Target, a DUF2384 domain-containing protein from a Gammaproteobacteria bacterium: MSANLMQVLGGRQVFGARAHRVDLLAEIERGLPIKAYERVAHTLALSPDEEDRLLQVSLRTRARWKRRSRLDPAVSDRVARLARILALAEEVLEDRSHAVGWLREPSESLGGRRPLEVLATDAGAEKVSNLLYQMEYGLYA

Starting antibody Fv: VH: EVKLVESGGGLVKPGGSLKLSCTASGINFSLFRMSWVRQIPEKRLEWVASIKSSGEAYYPDSVKGRFTISRDNVRNILYLQMSSLRSEDTALYYCARGRSLRYWGQGTLVTVSS VL: DIVMTQAAFSNPVTLGTSASISCRSTKSLVTSDGTQYFYWYLQKPGQSPQLLIYQVSNRFSGVPDRFSSSGSGTDFTLRISRVEAEDVGVYYCAQRLDDSITFGGGTKLEIK

Predicted starting complex, target first:
Amino acid sequence: MSANLMQVLGGRQVFGARAHRVDLLAEIERGLPIKAYERVAHTLALSPDEEDRLLQVSLRTRARWKRRSRLDPAVSDRVARLARILALAEEVLEDRSHAVGWLREPSESLGGRRPLEVLATDAGAEKVSNLLYQMEYGLYA
Amino acid sequence: EVKLVESGGGLVKPGGSLKLSCTASGINFSLFRMSWVRQIPEKRLEWVASIKSSGEAYYPDSVKGRFTISRDNVRNILYLQMSSLRSEDTALYYCARGRSLRYWGQGTLVTVSS
Amino acid sequence: DIVMTQAAFSNPVTLGTSASISCRSTKSLVTSDGTQYFYWYLQKPGQSPQLLIYQVSNRFSGVPDRFSSSGSGTDFTLRISRVEAEDVGVYYCAQRLDDSITFGGGTKLEIK
Repeated sequence: MSANLMQVLGGRQVFGARAHRVDLLAEIERGLPIKAYERVAHTLALSPDEEDRLLQVSLRTRARWKRRSRLDPAVSDRVARLARILALAEEVLEDRSHAVGWLREPSESLGGRRPLEVLATDAGAEKVSNLLYQMEYGLYA
Repeated sequence: EVKLVESGGGLVKPGGSLKLSCTASGINFSLFRMSWVRQIPEKRLEWVASIKSSGEAYYPDSVKGRFTISRDNVRNILYLQMSSLRSEDTALYYCARGRSLRYWGQGTLVTVSS
Repeated sequence: DIVMTQAAFSNPVTLGTSASISCRSTKSLVTSDGTQYFYWYLQKPGQSPQLLIYQVSNRFSGVPDRFSSSGSGTDFTLRISRVEAEDVGVYYCAQRLDDSITFGGGTKLEIK
């Protein structure tokens, strides 16, 4: 697992001493800690509408979490998707604030949509990942 | 398209100072790491400074304390302030953009000589 | 500091044949996620360096597929199949494991 990806998910403060040994596949299957969700949502400054659209987290879903310490596996997968893209943006742009800003700025390559807007699907995340790679290594083909 | 143009090179005496500039065209200057790389004619390339979009700067020991890299993200200009210059600093100085050094300018010549 | 070592000259090659250029680092360039920040650059006569290969084996946009690169850890090789006259120049390897950058001494490709 990428060290930056683990840091985006909260690192040692969320996973404790085992952070360097985390098997992300197993964690998603079991459910990521709710603290990991909170870290990602806070870092991206997600509004309630964005949490619903990108993560499919309604008020009813959040009410269920108050009695649990872990996310549902489906929500965990969506949180992991956002975390991977944020980690990649931080790597390419070498600054968290610039990465978040970039994710929120309209992109001509995405037909005027913000990169954050398309992260509700794996297809959108792939497009954003390819765009970040293009910015670092060449013209988008 | 990205184009990098260096300027400010010239002849300077040992112990002197010189400030190089690199004017960048193209989008997203403020988002990318910028670097200075120098080359003695027919000799190897030597990295001399990098600066992240955040303003955090890095130097090899050979120039640390003598060179300062800075950037103006509004005007899209990269700078290299050189001081305490030595004959060993004589080189063609390139401006380069990106973590991969994808874009390079044509260089500006600095000659340190008595 | 990481030192990158290249031979100063390749074996002279006939147009249309293959060439191979080696680079060795004093320290493994493998990061914790398996990525290796290792690069090849070409400097043609009278020109600035240009990026050919990034992260060991990926061709930069517009680089012909007759260029390939492989290696891991400390040993890396650039291969050029069907060498053309425009391939003449000096090939530099470079590493960027951390925030520092180190170049090899360059290998001059000659056609004969």

The site spans two stretches of the target, E91 to W102 and the C-terminal Q134 to A141, each part helix and part loop. Binder residues are labelled heavy or light and numbered sequentially along each chain; unlabelled residues are the target's.

All structures and outcomes are computed: a model, not an experiment, decides each verdict. Each trial mutates the baseline, the best design so far, and only improvements are carried forward.

## Trial 1: heavy G98D

Heavy G98 lies in CDR-H3, with unknown contacts because the starting design cannot be placed reliably on the target. Would G98D strengthen the grip?

Prediction: No, the modelled grip weakens. There is still no reliable pose, so contacts cannot explain why.

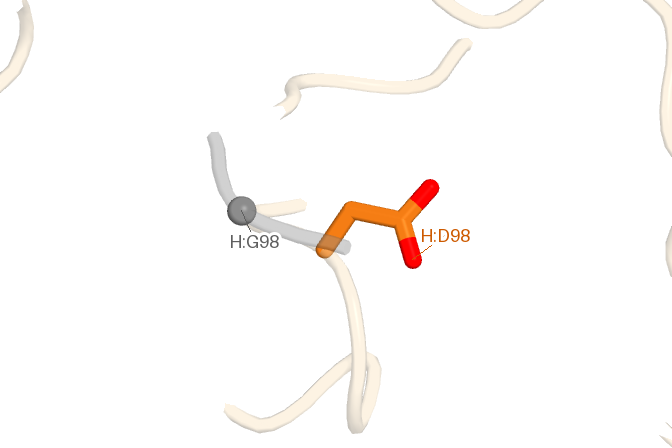
Heavy G98D, with no target residue near enough to draw; close-ups show old side chains gray, new ones orange and target residues blue. Here and below, any dashes link polar atoms that lie close in one sampled model; some don't hold up in repeat predictions, and the text doesn't count them.

## Trial 2: light F60Y

Light F60, in CDR-L2, likewise has no known partners. Does F60Y favour binding or disfavour it?

Prediction: Neither, it seems. The ring gains a hydroxyl, and the placement stays uncertain.

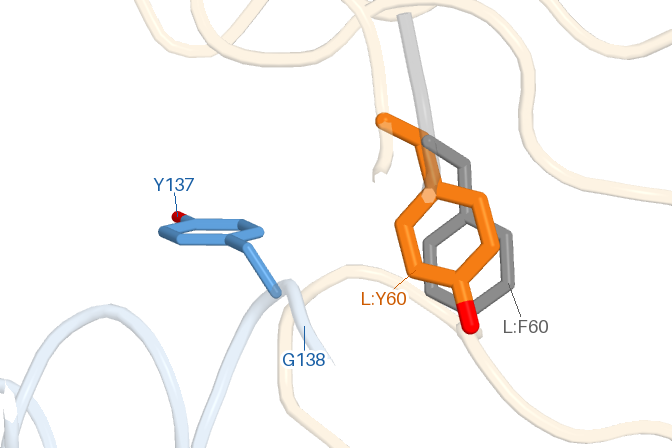
Light F60Y with Y137 and G138.

## Trial 3: light F60V

Light F60V replaces the same ring with a small, branched side chain. Would this variant be preferred over the baseline?

Prediction: Yes, it is expected to bind far better and becomes the baseline. A credible pose emerges, with light V60 against Y140. Valine probably fits beside the target's tail where either aromatic ring is too bulky.

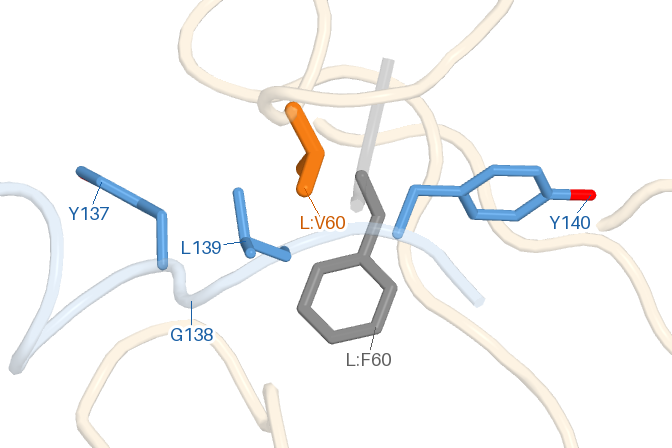
Light F60V with Y137 through Y140.

## Trial 4: heavy R99T/light Y54W

Heavy R99, in CDR-H3, forms salt bridges with E91 and E136, hydrogen-bonds to the E91 backbone and lies against E94. Light Y54, in the framework, rests on Y137. Is heavy R99T/light Y54W bad news for binding?

Prediction: Yes, modelled binding suffers badly, and the pose becomes unreliable. Threonine cannot balance the glutamates' charge, and tryptophan may crowd Y137, but the two effects cannot be separated.

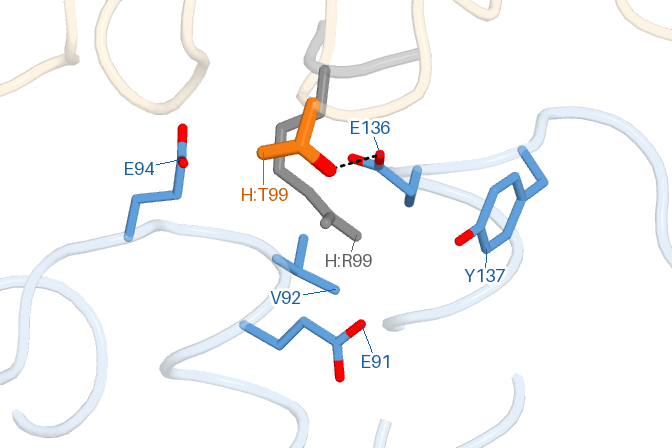
Heavy R99T with E91, E94, E136 and Y137.

## Trial 5: heavy S53D

Heavy S53, in CDR-H2, hydrogen-bonds to H98. With S53D, would the complex be more or less stable?

Prediction: Far less stable, with no dependable pose. A negative charge may be unwelcome so near the acidic E94 and D95.

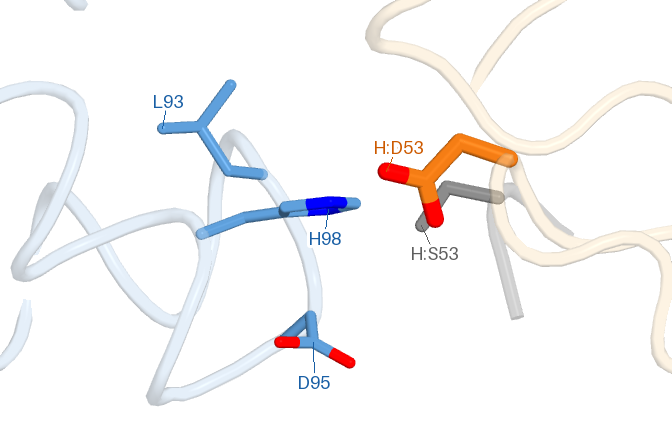
Heavy S53D with L93, D95 and H98.

## Trial 6: heavy S53Q

Heavy S53Q gives H98 a longer, neutral partner. True or false: it changes binding very little.

Prediction: False; computed binding deteriorates. Glutamine lies against H98 and hydrogen-bonds to the L93 backbone instead. Heavy R99 trades its E136 salt bridge for one with E94, and light Q55 bonds to E91. Both substitutions here suggest that serine's short reach suits H98.

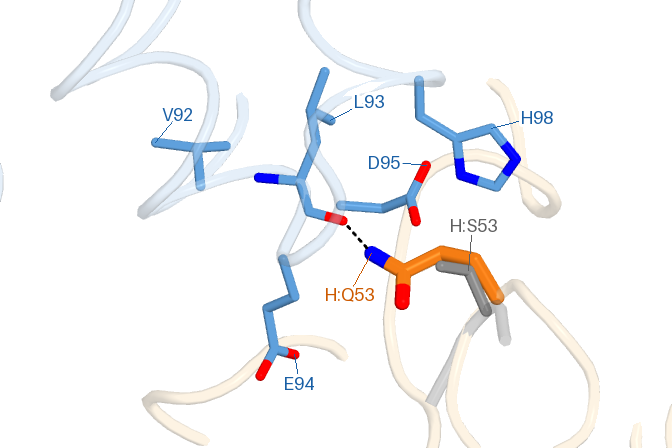
Heavy S53Q with L93, E94, D95 and H98.

## Trial 7: heavy R102Q

Heavy R102, in CDR-H3, touches Y137 and hydrogen-bonds to the backbones of Y137 and L139. Would R102Q tighten the hold on the target?

Prediction: Yes, the modelled hold strengthens, making this the baseline. Glutamine bonds to the M135 and E136 backbones and packs against E136 and Y137, while heavy Y103 settles on G138. The shorter amide may suit this helix end better.

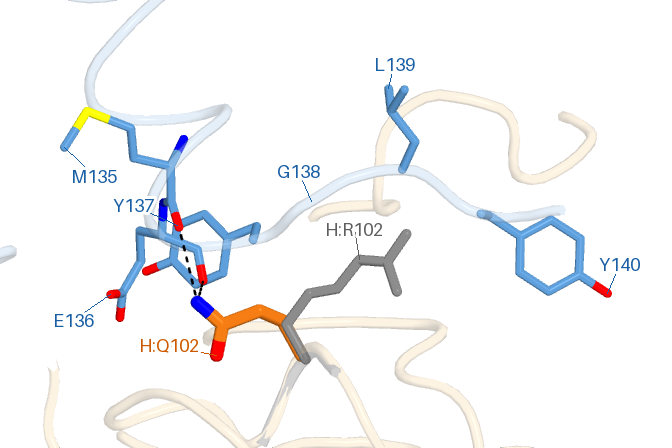
Heavy R102Q with M135 through Y140.

## Trial 8: heavy S100F

Heavy S100, also in CDR-H3, hydrogen-bonds to E136 and touches Y137. Does S100F help binding or hinder it?

Prediction: It greatly hinders modelled binding. Phenylalanine still meets Y137 but cannot bond to E136. Heavy F32 and heavy Y103 gain contacts, yet hydrogen bonds from heavy Q102 to M135 and light Q55 to Y137 vanish. The ring likely disturbs a close polar network.

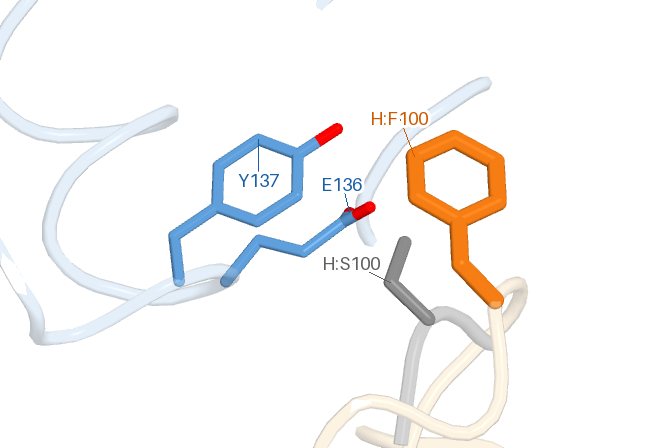
Heavy S100F with E136 and Y137.

## Trial 9: light Q55F/S61V

In CDR-L2, light Q55 hydrogen-bonds to Y137, and light S61 pairs backbone to backbone with Y140. Would light Q55F/S61V engage the target better than the baseline?

Prediction: No, the baseline is expected to bind better. Valine keeps the backbone bond and adds contact with L139, while phenylalanine only packs against Y137. The lost hydrogen bond may be the cost, though neither mutation is tested alone.

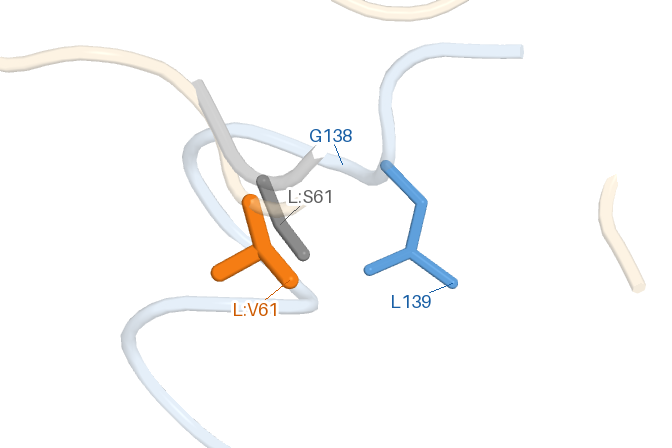
Light S61V with G138 and L139.

## Trial 10: light V60P

Light V60 now nestles against both L139 and Y140. Is V60P bad news?

Prediction: Yes, computed binding falls. Proline leaves both partners and merely grazes Y137 and G138. Smallness alone seems insufficient: valine's shape or backbone freedom probably matters too.

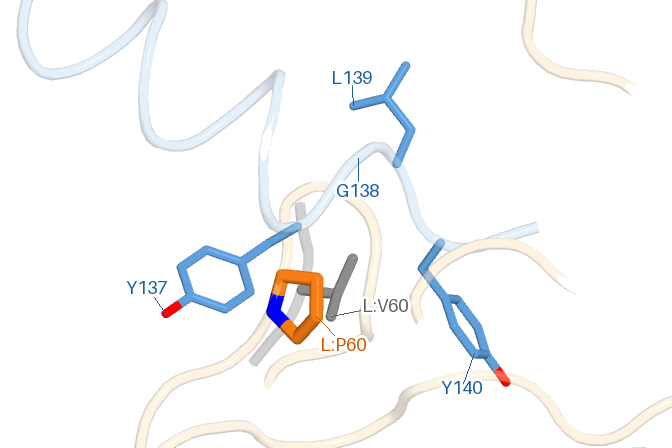
Light V60P with Y137 through Y140.

## Trial 11: light Y54D

Light Y54 lies against Y137. Would Y54D make the complex more or less stable?

Prediction: Less stable. Aspartate hydrogen-bonds to Y137, but the binder shifts. Heavy F32, heavy Q102 and heavy Y103 find new contacts, while heavy L31 leaves H98 and heavy S100 loses E136 and Y137. The ring may help hold the binder's orientation.

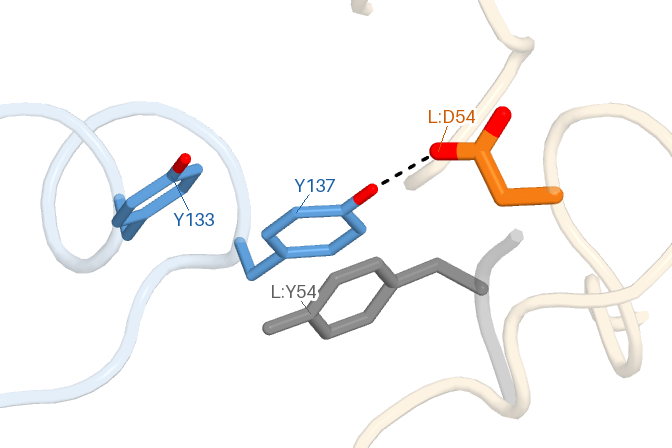
Light Y54D with Y133 and Y137.

## Trial 12: heavy S30N

Heavy S30, in CDR-H1, only brushes H98. True or false: S30N changes binding very little.

Prediction: True, so the baseline stands. Asparagine makes no lasting contact, and there is probably little to lose at this edge.

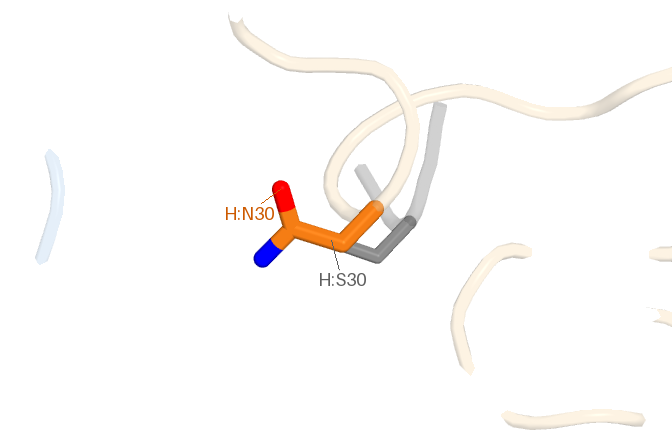
Heavy S30N, with no target residue near enough to draw.

## Trial 13: light Y54V

Light Y54V swaps the ring beside Y137 for a small hydrophobic group. Would it strengthen the grip?

Prediction: No, the modelled grip weakens sharply. Valine still touches Y137, and light R96 gains a salt bridge with E94, but heavy F32 loses L93, and light Q50 and light L52 lose Y140. As with aspartate, removing the ring appears to unsettle distant packing.

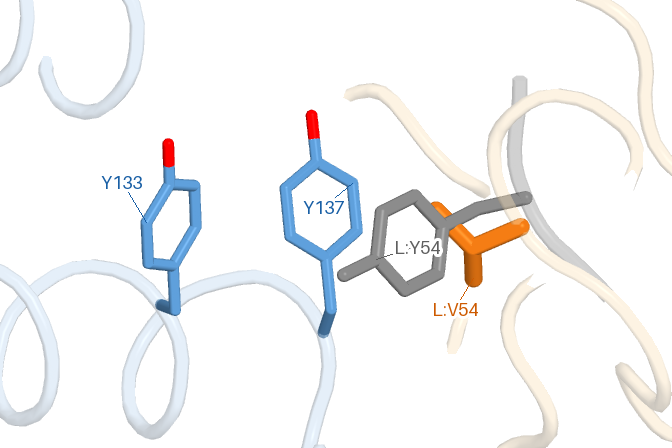
Light Y54V with Y133 and Y137.

## Trial 14: heavy S54T/light S61H

Heavy S54, in CDR-H2, has no consistent partner, while light S61 shares its backbone bond with Y140. Does heavy S54T/light S61H favour binding or disfavour it?

Prediction: It favours modelled binding, and both mutations enter the baseline. Threonine reaches D95; histidine packs against L139 and preserves the Y140 bond. Each seems to add contact without sacrificing any, but their shares of the gain are unknown.

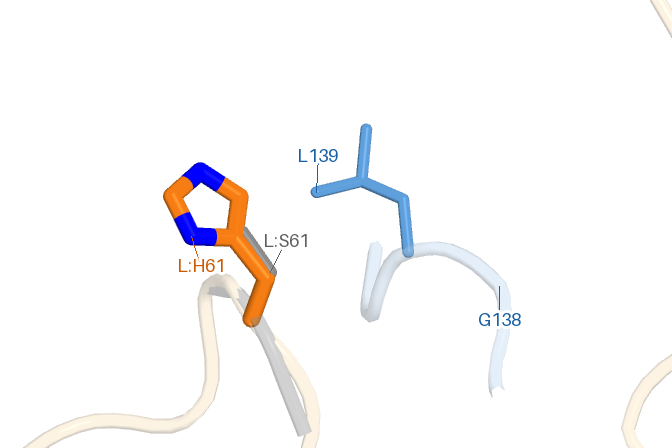
Light S61H with G138 and L139.

## Trial 15: heavy Y103H

Heavy Y103, at the end of CDR-H3, rests on G138. Would the Y103H variant be preferred over the baseline?

Prediction: No; neither is expected to bind better, so tyrosine stays. Histidine only skims G138, suggesting that this contact contributes little.

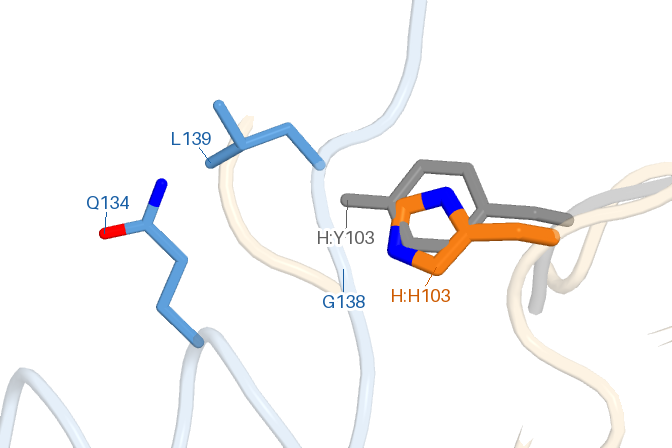
Heavy Y103H with Q134, G138 and L139.

## Trial 16: heavy R33S

Heavy R33, in CDR-H1, forms a salt bridge with E94. Is R33S bad news for binding?

Prediction: Yes, computed binding drops steeply. Serine hydrogen-bonds to E94, and heavy S100 adds bonds to E136, but heavy R99 abandons E91 for a salt bridge with E94. The acidic patch apparently needs both arginines.

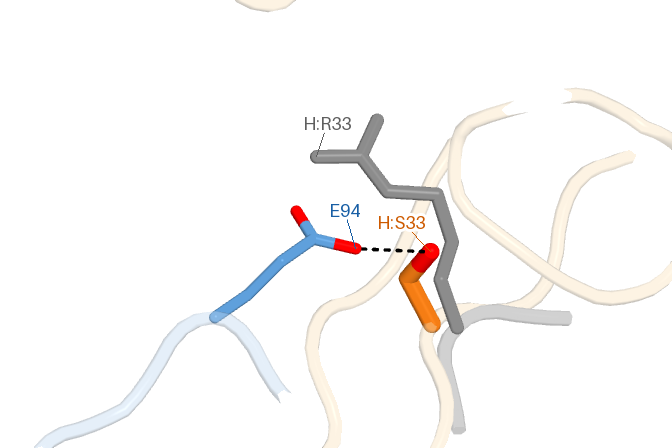
Heavy R33S with E94.

## What the target wants

The best design comes from trial 14 and carries heavy S54T/R102Q and light F60V/S61H. It is predicted to bind far better than the start, though its modelled interface is only moderately certain.

Final design: VH: EVKLVESGGGLVKPGGSLKLSCTASGINFSLFRMSWVRQIPEKRLEWVASIKSTGEAYYPDSVKGRFTISRDNVRNILYLQMSSLRSEDTALYYCARGRSLQYWGQGTLVTVSS VL: DIVMTQAAFSNPVTLGTSASISCRSTKSLVTSDGTQYFYWYLQKPGQSPQLLIYQVSNRVHGVPDRFSSSGSGTDFTLRISRVEAEDVGVYYCAQRLDDSITFGGGTKLEIK

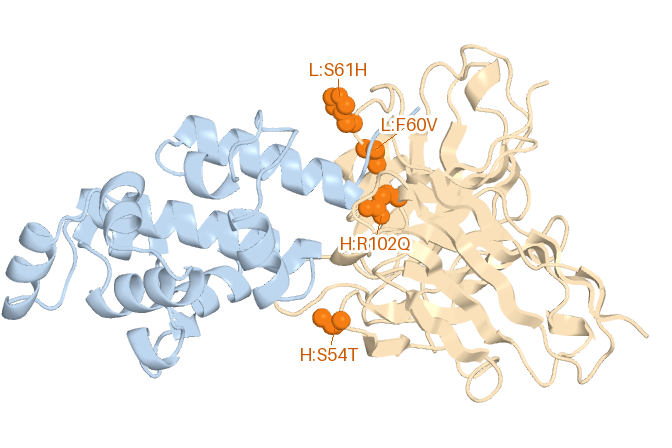
The final complex, target pale blue and binder pale orange, with side chains changed from the start as orange spheres.

The predictions favour positive charge facing E91, E94 and E136, supplied by heavy R33 and heavy R99, although the latter is never mutated alone. They favour small hydroxyl side chains at heavy 53 and heavy 100, bonding to H98 and E136, and glutamine at heavy 102 for the M135 and E136 backbones.

Along the target's tail, they favour tyrosine at light 54 against Y137 and valine at light 60 against L139 and Y140. Light Q55, light H61 and heavy T54 also belong to the preferred interface, with evidence only from paired mutations. Heavy 30 and heavy 103 tolerate the substitutions tried.

The predictions argue against aspartate at heavy 53 or heavy 98, extra bulk at heavy 53 or heavy 100, an aromatic ring or proline at light 60, and shrinking heavy R33 or light Y54.